# Design review: a nanobody against a VRR-NUC domain containing protein

Target sequence: MIRERDIEAKVVALAKKAGWLSYKFVSPSQRGVPDRIFIRDGCVIFIEFKAPGKTPTPLQAATISKLRKADCTVHVCDSVESACNALWI

Starting nanobody, numbered sequentially along the chain: QVQLVESGGALVQPGGSLRLSCAASGFTLNSVDSRWYRQAPGKEREWVAGMMAGGKGTSYEDSVKGRFTISRDDARNTVYLQMNSLKPEDTAVYYCNVLLYNNYWGQGTQVTVSS

All structures and effects on binding described here were computed, and none has been tested by experiment.

## Trial 1: G50P and G57L

Together, the CDR2 replacements G50P and G57L were predicted to be severely damaging relative to the starting design, the first parent. Binder Gly50 had only grazed target Trp88, and Gly57 target Cys43. The variant could not be placed reliably on the target. Either larger residue might have distorted CDR2, but their effects could not be separated.

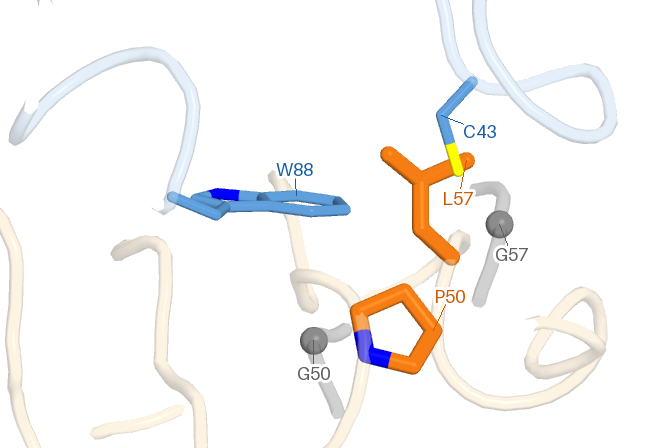
G50P and G57L overlaid on the parent's pose near target Cys43 and Trp88, with old side chains gray, new ones orange and target residues blue. Dashes in these pictures mark polar contacts in a single prediction; the discussion ignores those that don't recur across predictions.

## Trial 2: G50V

G50V was predicted to be damaging. Valine rested against target Trp88, which glycine had hardly reached, but binder Asp33, Arg35 and Ser59 all lost their packing against that ring. The added bulk may have displaced the tryptophan from its other partners.

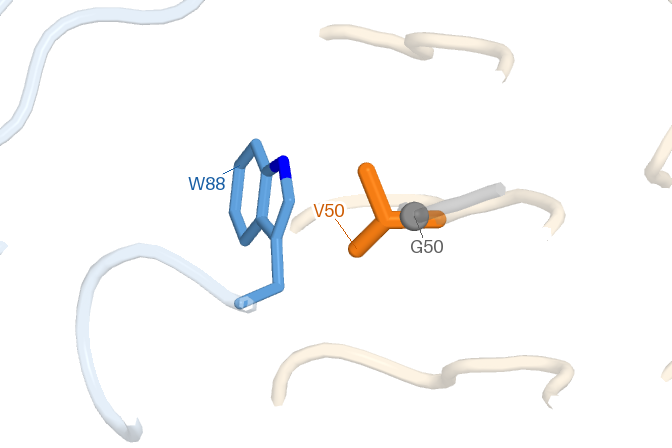
G50V beside target Trp88.

## Trial 3: G57D

The prediction for G57D was strongly damaging. Where glycine had brushed target Cys43, aspartate left the complex without a dependable binding mode. Glycine can adopt backbone angles that other residues resist, and CDR2 may have needed that freedom or simply lacked room.

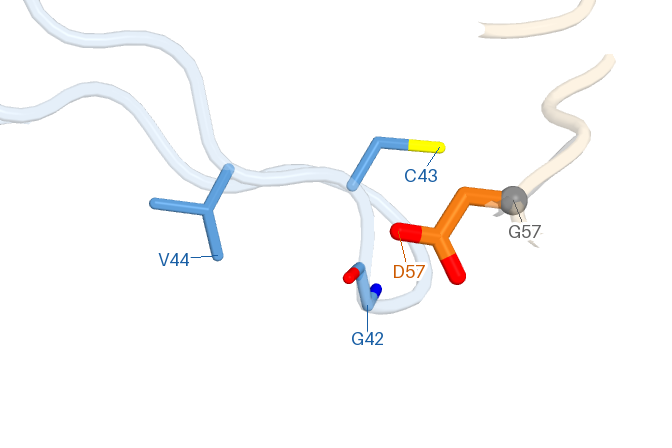
G57D overlaid on the parent's pose near target Gly42, Cys43 and Val44.

## Trial 4: G50D

G50D, too, was predicted to be severely damaging. Glycine's faint contact with target Trp88 gave way to an uncertain placement of the whole binder. Given the valine result, this site probably had little space, and burying a charge beside the ring could have added to the cost.

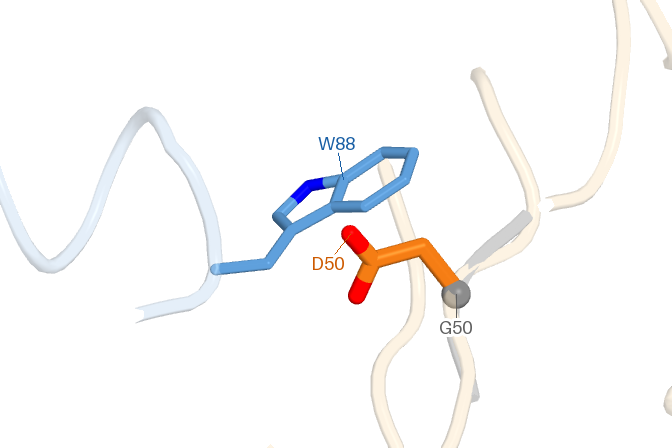
G50D overlaid on the parent's pose beside target Trp88.

## Trial 5: M52I

M52I in CDR2 was predicted to be advantageous and became the parent. Methionine had lain against target Cys43, Thr73 and Trp88, and isoleucine kept the Cys43 and Trp88 contacts. Binder Asp33 now touched target Thr73 and hydrogen-bonded to His75, while the backbone of binder Ala53 bonded to Thr73. The shorter, branched side chain apparently let its neighbors settle closer, outweighing the loss of binder Lys56's packing and salt bridge with target Asp71.

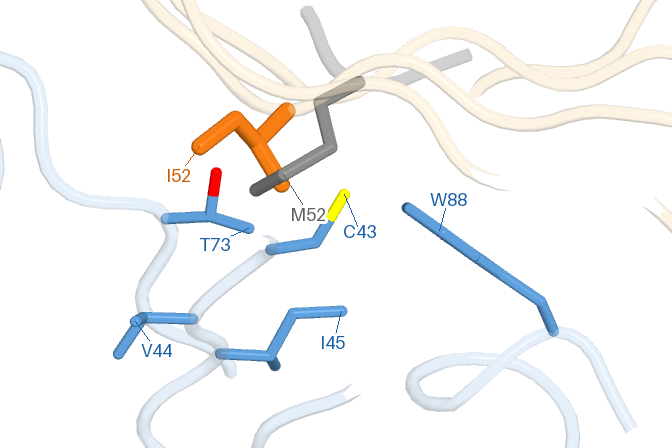
M52I among target Cys43, Val44, Ile45, Thr73 and Trp88.

## Trial 6: A53K

Against the new parent, the CDR2 replacement A53K was predicted to be damaging. Alanine had touched target Thr73 and bonded to it through the backbone. Lysine instead lay along target Asp71 and Cys72, hydrogen-bonding to the Cys72 backbone. Binder Ile52 reached target Ile45, and Lys56 regained its salt bridge. However, binder Asp33 traded its hydrogen bonds to target His75 and Trp88 for a bond to Thr73, an exchange that may have been costly in this parent.

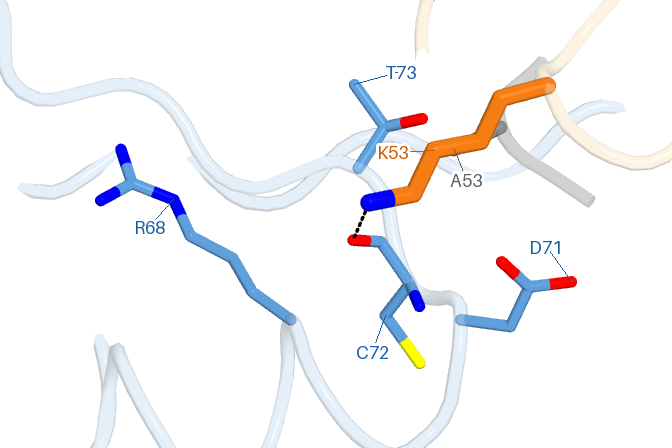
A53K near target Arg68, Asp71, Cys72 and Thr73.

## Trial 7: R35M

R35M in CDR1 was also predicted to be damaging. Methionine preserved arginine's contact with target Trp88 but could not reproduce its hydrogen bond to the Asn85 backbone. Binder Asp33 again switched its bonding from target His75 and Trp88 to Thr73. New packing of binder Ile52 against target Ile45, and Leu99 against Asn85, seemingly did not compensate.

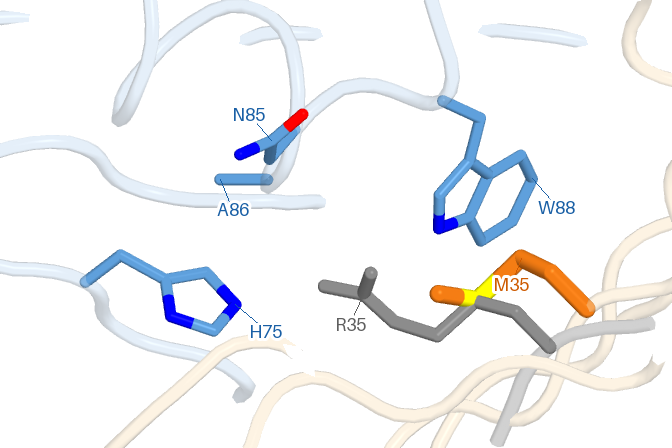
R35M near target His75, Asn85, Ala86 and Trp88.

## Trial 8: N97Y

At the base of CDR3, N97Y was predicted to be highly damaging. Asparagine had made only glancing contact with target Asn85, and with tyrosine no credible complex emerged. The large ring may have crowded the interface or the binder's own side chains.

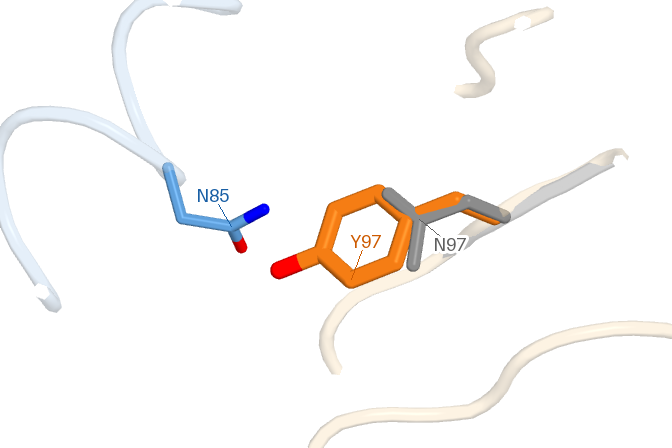
N97Y overlaid on the parent's pose beside target Asn85.

## Trial 9: G54V

A strongly damaging effect was predicted for G54V in CDR2. Valine pressed against target Asp71, which glycine had only skimmed. Meanwhile, binder Ala53 lost its hold on target Thr73, and Asp33 its bond to His75. A branched, nonpolar group beside a carboxylate probably offered little in return for disturbing the loop.

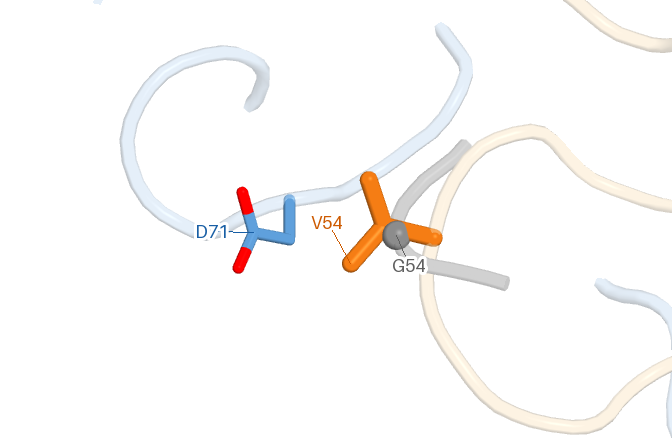
G54V beside target Asp71.

## Trial 10: A53I

A53I was predicted to be damaging. Isoleucine retained alanine's packing and backbone hydrogen bond with target Thr73, and added contact with Asp71. With nothing visibly lost, the contacts did not explain the result.

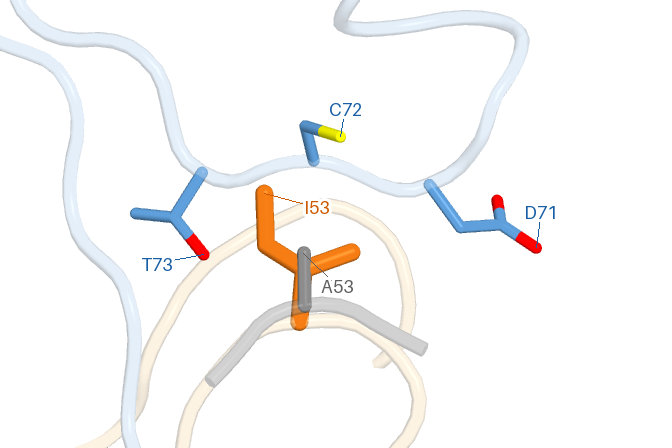
A53I near target Asp71, Cys72 and Thr73.

## Trial 11: D33Y and M51R

Pairing D33Y in CDR1 with M51R in CDR2 was predicted to be severely damaging. Binder Asp33 had touched target Thr73 and hydrogen-bonded to His75 and Trp88, whereas Met51 had scarcely met Trp88. The variant found no reliable placement. Removing the compact aspartate or introducing arginine's charge could each have been responsible.

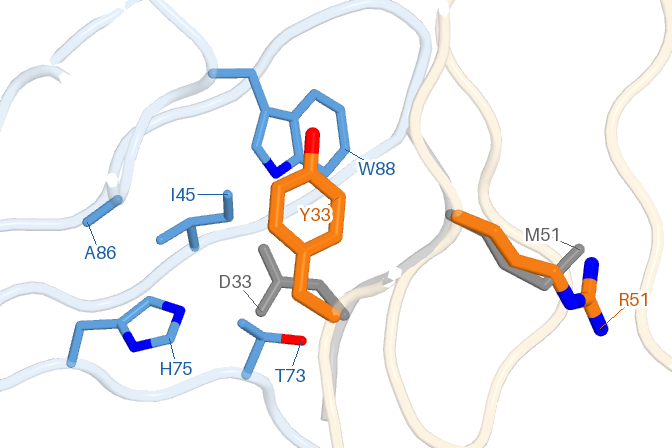
D33Y and M51R overlaid on the parent's pose near target Ile45, Thr73, His75, Ala86 and Trp88.

## Trial 12: G54A

Even the small replacement G54A was predicted to be damaging, though less so than valine. Alanine made fuller contact with target Asp71 than glycine had, but binder Asp33 lost its interactions with target Thr73, His75 and Trp88. Again, an uncharged side chain seemed to shift the interface without repaying the disturbance.

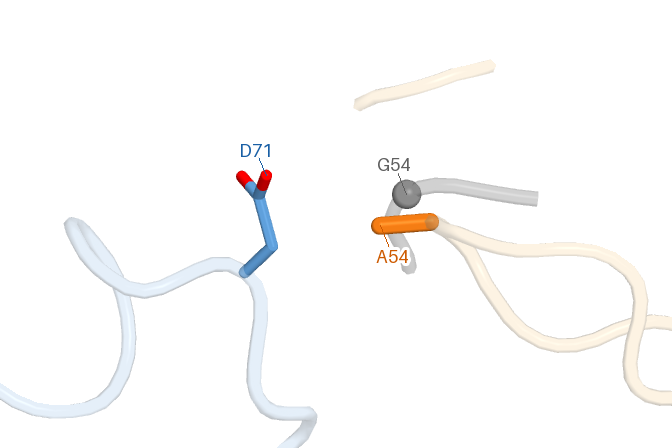
G54A beside target Asp71.

## Trial 13: R35M and A53K

Combined, R35M and A53K were predicted to be advantageous, although each had been damaging alone in the same parent. Both were carried forward.

As before, binder Met35 kept contact with target Trp88 but lacked arginine's bond to Asn85, and Lys53 left Thr73 for Asp71 and Cys72. Binder Ile52 reached target Ile45, and Asp33 bonded to Thr73 in place of His75 and Trp88. Unlike either single variant, the pair brought framework Tyr37 against target Trp88, while binder Ser59 left the ring. The replacements may have favored the same shifted fit, which paid off only with both present.

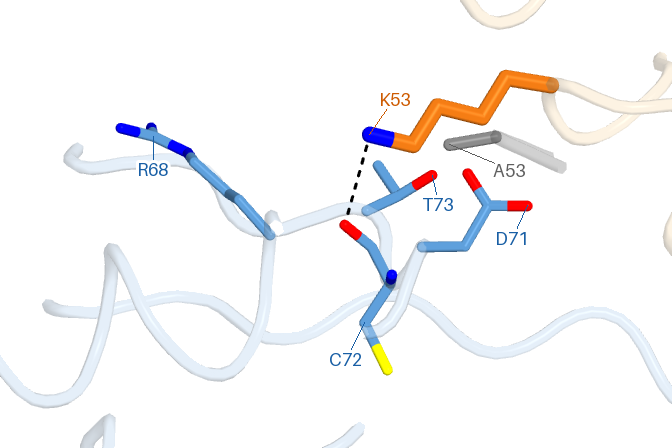
A53K near target Arg68, Asp71, Cys72 and Thr73.

## Trial 14: G54K

G54K was predicted to be advantageous and joined the parent. Glycine had held no lasting target contact in this background. Lysine lay against target Asp71 and formed a salt bridge, while binder Asp33 lost its packing against target Trp88. Charge pairing plausibly supplied what valine and alanine had lacked, although those were tried in an earlier parent, so the background may also have mattered.

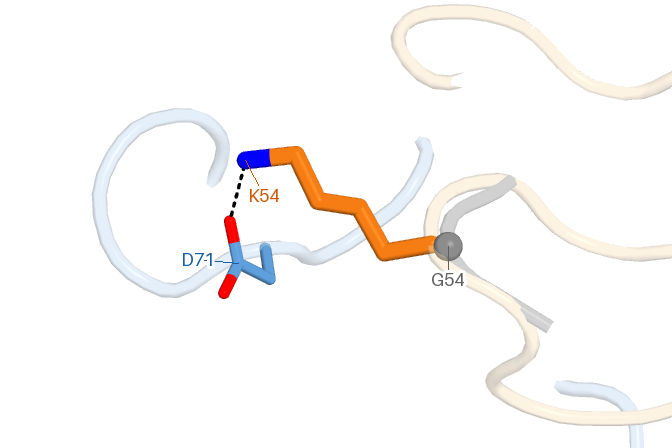
G54K beside target Asp71.

## Trial 15: K53M

K53M was predicted to be tolerated, with essentially no change, and the parent kept its lysine. Methionine preserved the contacts with target Asp71 and Cys72 but dropped the hydrogen bond to the Cys72 backbone. A long, flexible side chain therefore seemed to matter more here than the charge or that bond.

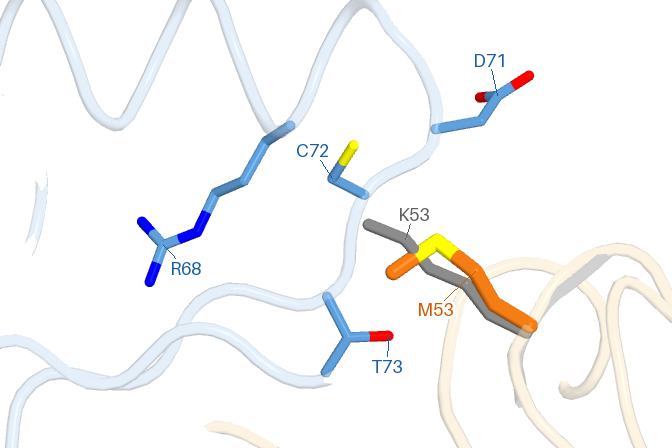
K53M near target Arg68, Asp71, Cys72 and Thr73.

## Trial 16: M51I

For M51I, the predicted effect was strongly damaging. Both methionine and isoleucine made only marginal contact with target Trp88, so the interface offered no explanation. Branching may have disturbed the binder's internal packing beneath CDR2.

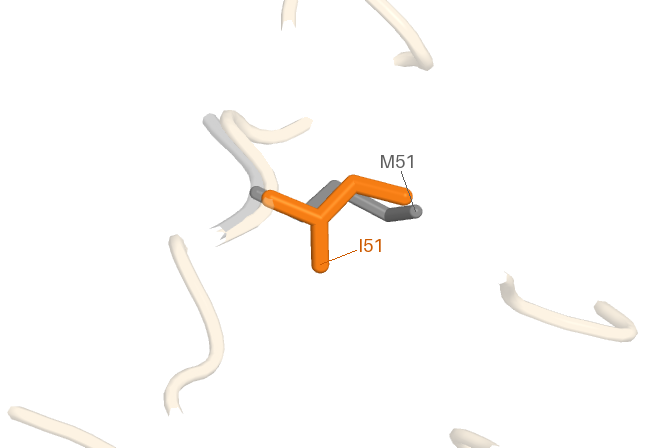
M51I, with no target residue close enough to be drawn.

## The final design and what the target favored

The best design came from trial 14 and carried R35M, M52I, A53K and G54K. It was predicted to be strongly advantageous over the start, with a confidently modeled interface.

Final sequence: QVQLVESGGALVQPGGSLRLSCAASGFTLNSVDSMWYRQAPGKEREWVAGMIKKGKGTSYEDSVKGRFTISRDDARNTVYLQMNSLKPEDTAVYYCNVLLYNNYWGQGTQVTVSS

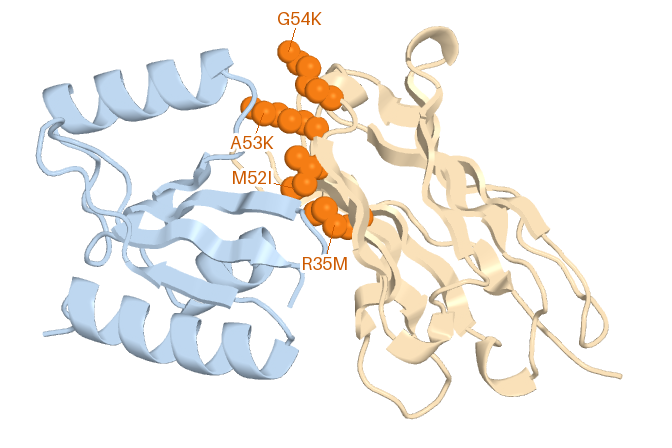
The final complex, with the target pale blue, the binder pale orange and side chains that differ from the start as orange spheres.

The predictions favored hydrophobic and aromatic side chains around target Trp88, supplied by binder Met35, Tyr37, Trp47 and Ile52, with the branched Ile52 also covering target Cys43 and Ile45. Near target Asp71 and Cys72, they favored a positive charge at binder position 54 and a long, flexible residue at 53. Met35 and Lys53 were advantageous only as a pair.

Polar contacts completed the modeled interface. Binder Asp33 bonded to target Thr73, Ser59 and the Tyr60 backbone to Arg40, and Ser59 and Lys65 to Asp41. In CDR3, Asn103 bonded to target Asn85, while Leu99 covered His75, Asn85 and Ala86. None of these binder positions was varied alone, so their preferences remained open.

The predictions argued against replacing binder Gly50, Gly57 or Met51, and against a bulky aromatic at 97, although all lay barely in contact with the target. In the parent where they were tried, isoleucine at 53 and short nonpolar side chains at 54 were also disfavored.